Biochemist: Which surface of the target does this nanobody cover? The target is a PA2169 family four-helix-bundle protein from a Saprospiraceae bacterium.

Target sequence: MNYLNTVAAINSLVEINNDRIEGYATATLETEEKELKILFEQLAETSRVFNSELIFEIHKLEGTPVEGSTMIGKFFRVWMEMKTAITDRDRKAILKSCAYGEEMAMETYNIALSRDLEDLPSEIQIIIQNQRDILKKDKDKINDMIKYLDVVEV

Starting nanobody: QVKLQESGGGLVQPGESLTLSCAVSVRILNLFSVGWYRQAPGKQREMVASIYPFLGITYLDSVKGRFTVSRDNTKNTVKLQMNSLKPEDTAIYYCNAGRFGRRSEYDYWGQGTQVTVSS

Backbone model:
């Protein structure tokens, strides 16, 4: 049944977004930096919006959305490195960990749009493409923030 | 080295408007997170409105829709338009500027301007 494969493909993205929500919510609590709190809250909220869209599509297919993450090991190192950087108050390292985490999320979206493409109806492909584009914009913004750390103020 | 000078405070009636202005002595204002905090008697200082590089504008929930923060990078000023003022908005209002990426303990603060809304 193509619907089973479709639901499985969408759920792999739900899992990534669940991991991002949990990771950034935790990072928000751990950092004392006001700008980083705002960034992490926005990144977590992006994933909440993504999941509301994806879960709506799963329900239309009468599937069951995953409630947890099976990809903790894949992102575990990213979150551990970010936690270490927060503890060390290393803003550049924190932002670099964010950018890497965004790239890993984009890779998961790229796999869905290539390897799993035949399992995705056109309307769902468009949703996933739009979400990936937003992840790219977020990664580019984080990279610009890293560059901004090097600008000398006088 | 960085200096902030507030103006525009005063005594008003409920429902009236005020505009606060803050002159910031920096070369490149858009490198800074800028905004307004307030402190009422017996309460802790709270963020009212802030502009964050790359991250947009954040408002205290109780002022959303009534207050608007803006900045002018050519005049190096930060403004807070306060509409529909209420007695609970009575406080000393402080201009704040922090270099993006630096900890908040290194932020710069103005001396504050009093806003009083009569009941």
């Amino acid at each position: 049944m193509n619907y089973l494969n479709t639901v499985a493909a969408i759920n792999s993205l739900v899992e990534i977004n669940n991991d991002r929500i949990e990771g950034y919510a935790t990072a928000t609590l751990e950092t004392e930096e006001k700008e980083l709190k705002i960034l992490f809250e926005q990144l977590a909220e992006t994933s909440r919006v993504f999941n509301s869209e994806l879960i709506f599509e799963i329900h239309k297919l009468e599937g069951t959305p995953v409630e947890g993450s099976t990809m903790i090991g894949k992102f575990f190192r990213v979150w551990m490195e970010m936690k270490t950087a927060i503890t060390d108050r290393d803003r550049k390292a924190i932002l670099k960990s964010c950018a890497y985490g965004e790239e890993m999320a984009m890779e998961t979206y790229n796999i869905a749009l290539s390897r799993d493409l035949e399992d995705l109806p056109s309307e769902i492909q468009i949703i996933i493409q739009n979400q990936r584009d937003i992840l790219k914009k977020d990664k580019d913004k984080i990279n610009d923030m890293i560059k901004y750390l090097d600008v000398v103020e006088v | 080295q960085v200096k902030l000078q507030e103006s525009g405070g005063g005594l008003v009636q409920p429902g009236e408007s005020l505009t606060l202005s803050c002159a910031v002595s920096v070369r490149i204002l858009n490198l800074f997170s800028v905004g307004w905090y307030r402190q009422a008697p017996g309460k802790q200082r709270e963020m009212v409105a802030s502009i964050y590089p790359f991250l947009g504008i954040t408002y205290l929930d109780s002022v959303k829709g009534r207050f608007t923060v803006s900045r002018d990078n050519t005049k190096n000023t930060v403004k807070l338009q306060m509409n529909s003022l209420k007695p609970e908005d009575t406080a000393i209002y402080y201009c704040n500027a922090g270099r993006f990426g630096r900890r908040s303990e290194y932020d710069y603060w103005g001396q504050g301007t009093q806003v009083t809304v009569s009941s």

Structural biologist: It covers a mostly helical patch spanning target residues E33 to Q42, R91, and K141 to the C-terminal tail, where hydrophobic side chains lie among charged ones. Numbering is sequential along each chain, without an antibody scheme. All structures and outcomes here are computed predictions, unconfirmed by experiment.

Biochemist: Each mutant builds on the running best, initially the starting nanobody. What happens with N30R in CDR1, Y52I and L55F in CDR2, and R99F in CDR3?

Structural biologist: The mutant underperforms badly in silico and has no reliable pose. Originally, binder Y52 and L55 both rest against target E35 and I38, while binder R99 hydrogen-bonds to the backbone of target Y148 and V151. Phenylalanine's side chain cannot make those bonds, though no single mutation can be blamed.

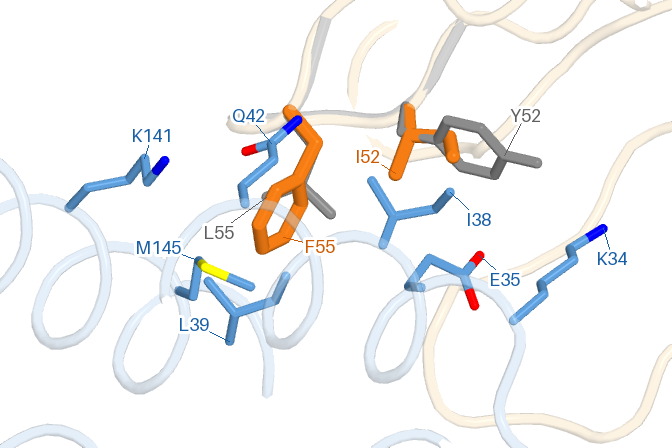
Binder L55F and Y52I are overlaid on the earlier pose near target E35, I38 and L39, with old side chains gray, new ones orange and target residues blue. In every panel, a dashed line is a polar contact in that particular model; the discussion ignores those that don't recur across predictions.

Biochemist: And L31V in CDR1 with N96S in CDR3?

Structural biologist: That pair underperforms in silico. Binder L31 reaches target Y148, V151 and E153, whereas valine touches only Y148. Serine also loses binder N96's hydrogen bond to target K34. Both replacements may simply be too short.

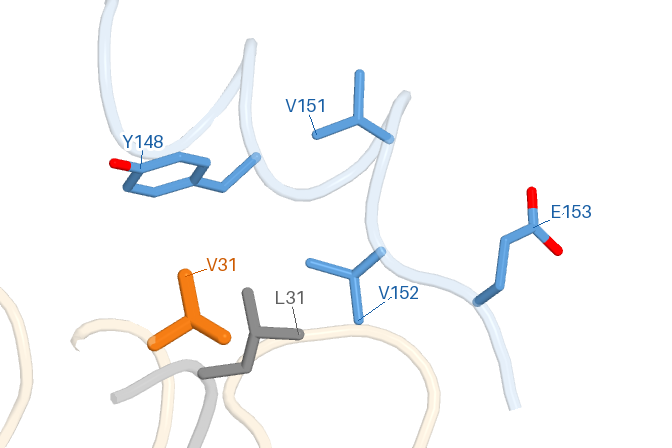
Binder L31V appears beside target Y148, V151 and E153.

Biochemist: How about F32L, T58A, R103W and D107A, spread over all three loops?

Structural biologist: They underperform by a wide margin in silico, leaving the placement uncertain. Alanine cannot keep binder D107's salt bridge to target K34. The mutant also replaces binder F32, which lies against target E153, and binder R103, beside target E33 and R89, so the cause is unresolved.

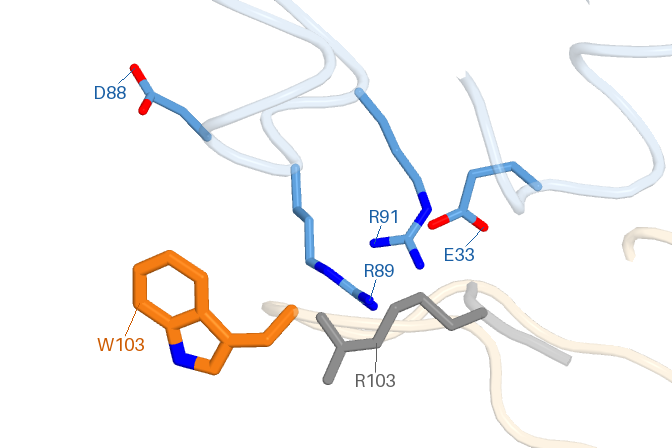
Binder R103W is overlaid on the earlier pose near target E33, R89 and R91.

Biochemist: What do R27I, N30D, F54R and G101D do?

Structural biologist: In silico, this mutant severely underperforms, with no dependable pose. Binder F54 in CDR2 normally nestles among target K141, D144, M145 and Y148. Arginine puts a charge where a ring meets methionine and tyrosine, a plausible cost, although the other mutations may contribute.

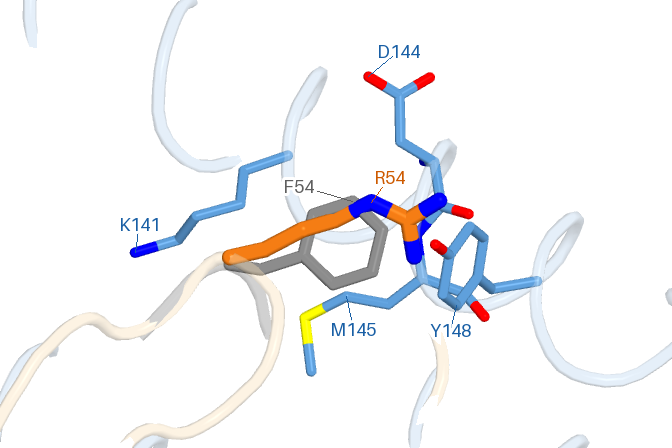
Binder F54R is overlaid on the earlier pose among target K141, D144, M145 and Y148.

Biochemist: What about G101Y and R103L, both in CDR3?

Structural biologist: These underperform the running best in silico. Binder G101 hydrogen-bonds through its backbone to target R91, and binder R103 leans on target E33 and R89. Leucine removes a positive charge near that target arginine, which might seem helpful, but the pose is too uncertain to read.

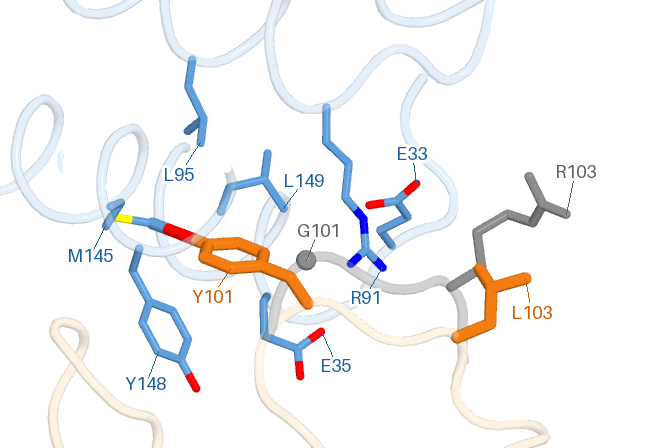
Binder G101Y and R103L appear with target E33, E35, R91 and L149.

Biochemist: Suppose the mutations are L31G, F54L, L55R and R99P.

Structural biologist: The result heavily underperforms in silico and yields no trustworthy pose. Glycine strips away binder L31's packing, and proline cannot supply binder R99's hydrogen bonds. Arginine also brings charge to where binder L55 meets hydrophobic target I38, L39 and M145. Any of these could hurt.

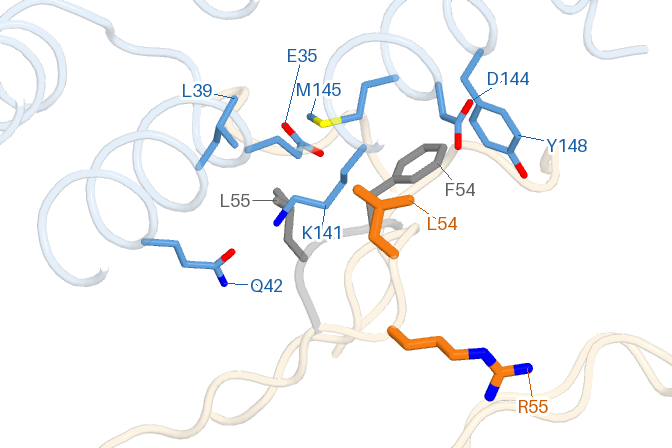
Binder L55R and F54L are overlaid on the earlier pose near target L39, M145 and Y148.

Biochemist: How does the set V26Y, F54Y, L55I and G101S fare?

Structural biologist: It greatly underperforms in silico, without a convincing placement. Binder V26 only grazes target E153, and tyrosine there is much larger. The CDR2 changes look mild, but an added hydroxyl and a shifted branch might disturb packing around target M145.

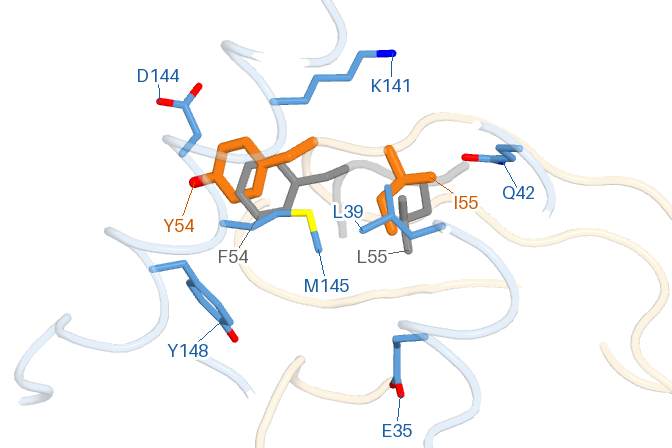
Binder L55I and F54Y appear near target L39, Q42, M145 and Y148.

Biochemist: And R27Y in CDR1 with R103H in CDR3?

Structural biologist: Together they underperform sharply in silico, and the pose is unresolved. Binder R27 originally touches target V154, and binder R103 touches target E33. Losing these positive charges near acidic stretches of the target could matter.

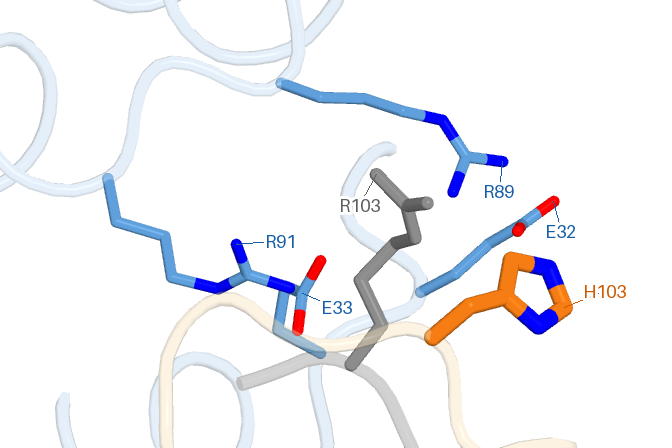
Binder R103H is overlaid on the earlier pose near target E32, E33 and R89.

Biochemist: What if L31V is paired with R103Y?

Structural biologist: The pair underperforms drastically in silico. With N96S, the same valine keeps a pose despite its reduced reach, but here none is credible. That casts suspicion on tyrosine replacing binder R103 beside target E33, without isolating it.

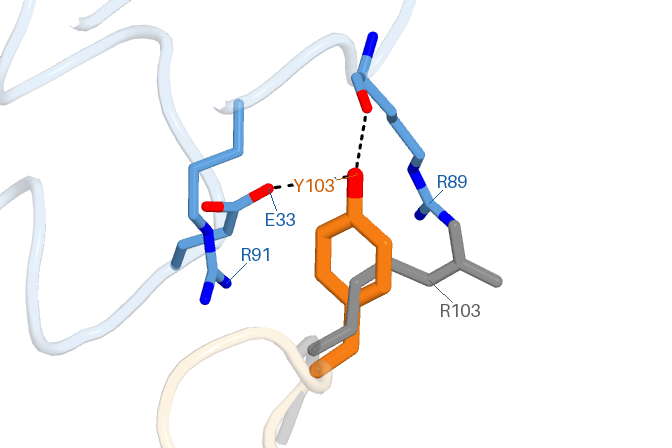
Binder R103Y appears with target E33, R89 and R91.

Biochemist: Where do F54K, N96E, R99Y and R102K lead?

Structural biologist: To a mutant that underperforms enormously in silico, with no settled pose. Lysine replaces binder F54's ring near target K141, risking repulsion. Binder N96 and R99 also give up their hydrogen-bonding side chains for quite different ones, so the effects are entangled.

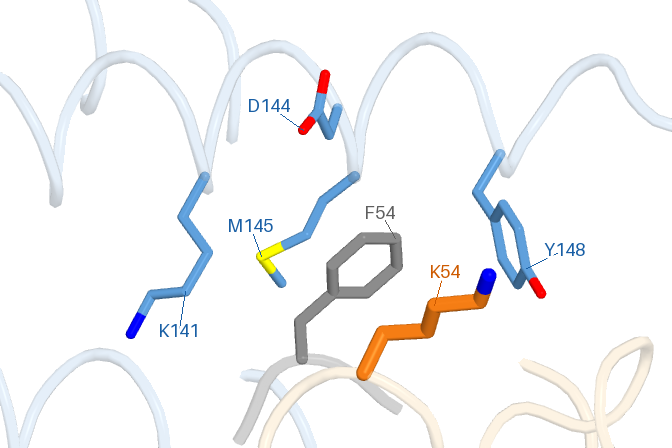
Binder F54K is overlaid on the earlier pose near target K141, D144, M145 and Y148.

Biochemist: How do the CDR3 neighbours R102G and R103L behave?

Structural biologist: They underperform in silico, and their placement is doubtful. Binder R102 only brushes target E33, E35 and R91, while binder R103 sits against target E33. Removing both arginines may weaken the predicted attraction to those glutamates.

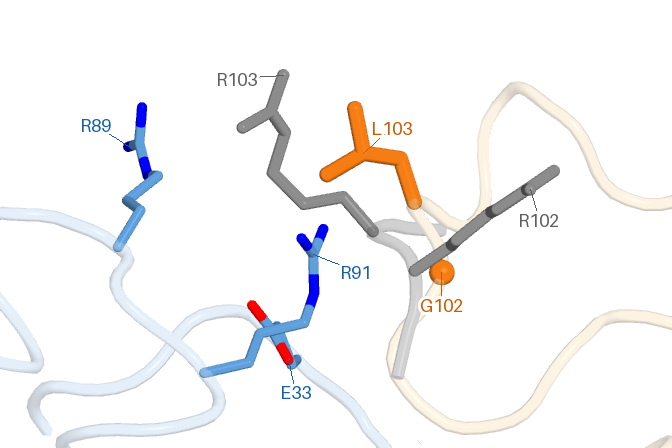
Binder R103L and R102G appear near target E33, R89 and R91.

Biochemist: What comes of Y52D and L55V in CDR2?

Structural biologist: This mutant underperforms very substantially in silico and lacks a clear pose. Binder Y52 covers target K34, E35 and I38. Aspartate removes the ring and puts negative charge near that glutamate, while valine probably reaches less of the patch under binder L55.

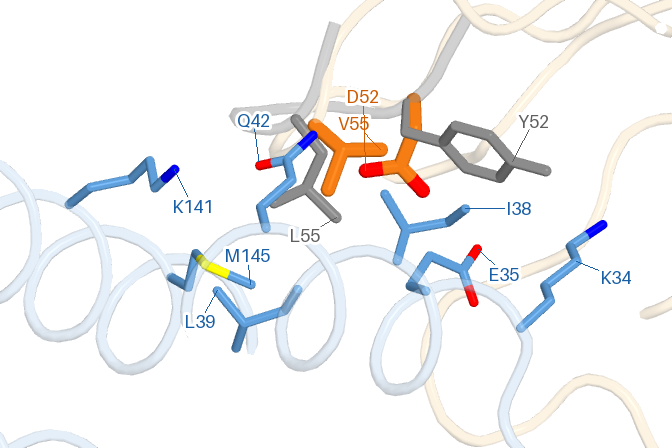
Binder L55V and Y52D are overlaid on the earlier pose near target K34, E35, I38 and L39.

Biochemist: And I28N in CDR1 with G101L in CDR3?

Structural biologist: This pair outperforms the starting design in silico and becomes the running best. Binder L101 keeps the backbone hydrogen bond to target R91 and adds packing on target E35, L36 and L149, while binder F100 lets go of target L149. Leucine plausibly fills hydrophobic space that glycine leaves empty. Binder position 28 makes no lasting contact before or after, but an indirect contribution remains possible.

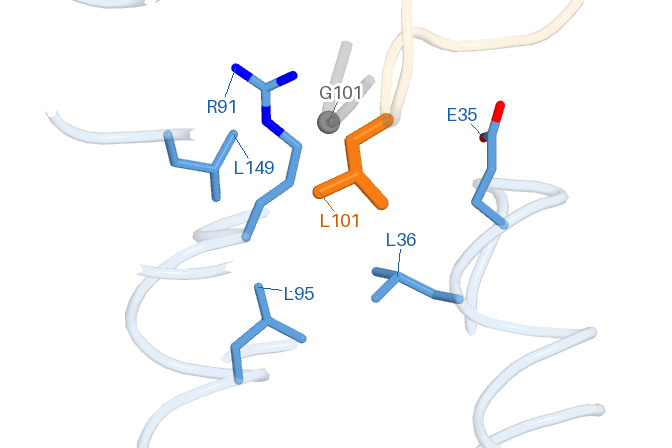
Binder G101L appears with target E35, L36, R91 and L149.

Biochemist: On that background, what about L55I, F100L, L101F and R102H?

Structural biologist: The combination underperforms in silico. Binder F101 touches more of the target, including M145 and Y148, but binder L100 loses target M145. Binder I55 loses target K141 and the backbone hydrogen bond to target Q42, and binder N96's bond to target K34 disappears. The larger ring's extra contacts apparently fail to offset the other changes.

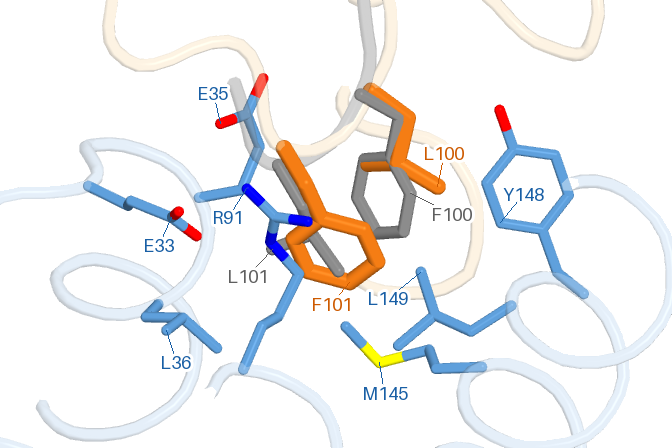
Binder L101F and F100L appear near target L36, M145, Y148 and L149.

Biochemist: What follows from N30R, Y52F, T58V and G98A?

Structural biologist: In silico they outperform the running best, and all are carried forward. Binder F52 keeps tyrosine's contacts with target K34, E35 and I38, suggesting the hydroxyl is dispensable. Binder V58 settles against target I38, a hydrophobic partner that threonine only skims. Binder R30 and L31 gain backbone hydrogen bonds to target Y148, while binder A98 makes no persistent contact.

Elsewhere, binder R103 gains a salt bridge to target E35, and binder N96 and D107 lose their links to target K34. The credit belongs to the whole set.

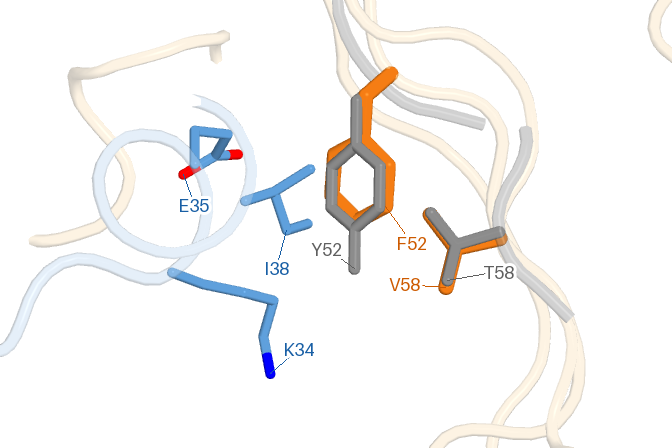
Binder Y52F and T58V appear beside target K34, E35 and I38.

Biochemist: How do R30K, F54I, F100Y and Y106F compare?

Structural biologist: They underperform by a long way in silico. The pose shifts, and binder K30 lacks the bond to target Y148. Binder I54 keeps target M145 and Y148 but loses K141 and D144. Binder Y100 leaves those same methionine and tyrosine partners for target E33, K34 and R91, perhaps because its hydroxyl prefers polar surroundings. Binder S33 also loses its hydrogen bond to target E35.

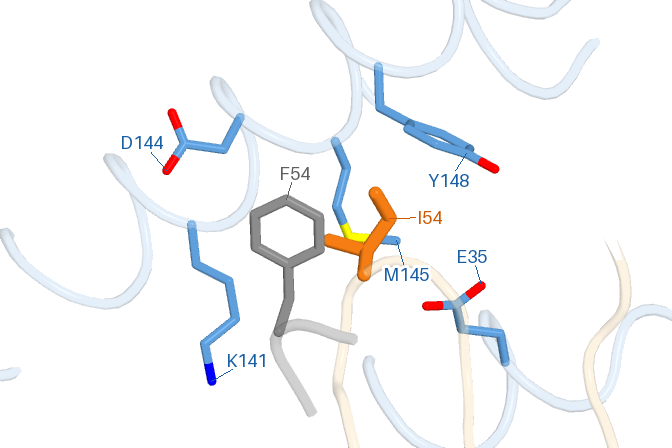
Binder F54I appears with target E35, K141, D144, M145 and Y148.

Biochemist: And L55S, R102Y, Y106F and Y108E?

Structural biologist: That mutant underperforms dramatically in silico and docks differently. Binder L55 packs on target E35, I38, L39 and Q42, whereas serine makes a backbone hydrogen bond to target E45. Binder Y102 lands on target I134, and binder positions 106 and 108 remain without stable contacts. Losing the leucine's hydrophobic bulk may help dislodge the nanobody.

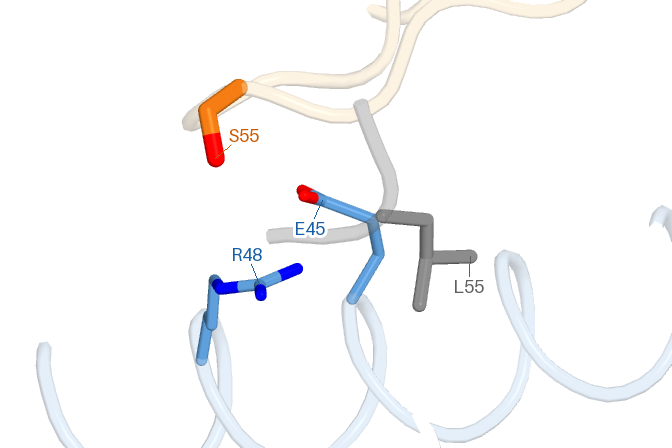
Binder L55S appears near target E45 and R48, with the old binder overlaid on the new pose.

Biochemist: Which design is best overall?

Structural biologist: The one carrying I28N, N30R, Y52F, T58V, G98A and G101L. It far outperforms the start in silico, with a confidently predicted interface.

Final nanobody: QVKLQESGGGLVQPGESLTLSCAVSVRNLRLFSVGWYRQAPGKQREMVASIFPFLGIVYLDSVKGRFTVSRDNTKNTVKLQMNSLKPEDTAIYYCNAARFLRRSEYDYWGQGTQVTVSS

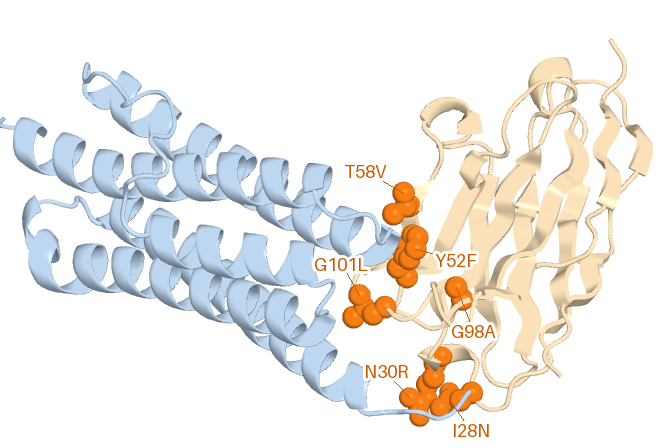
The whole final complex shows the target in pale blue, the binder in pale orange and side chains differing from the start as orange spheres.

Biochemist: So what does this target want from a binder?

Structural biologist: The predictions favor a hydrophobic centre: binder F54 and F100 against target M145 and Y148, binder F52, L55 and V58 around target I38, and binder L101 against target L36 and L149. Binder L31 supplies the reach to the target's tail.

Around that centre they favor polar partners, with binder S33 and R103 engaging target E35, binder R99 bonding to the backbone of target V151, and binder S104 and E105 meeting target R91. Backbone hydrogen bonds from binder R30 and L31 to target Y148, binder L55 to target Q42, and binder L101 to target R91 complete the interface.

They disfavor charged or smaller residues at binder positions 52, 54 and 55, shortening binder L31, and replacing binder F100, R99 or R103. Since every mutant combines mutations, these preferences are inferences from groups of changes.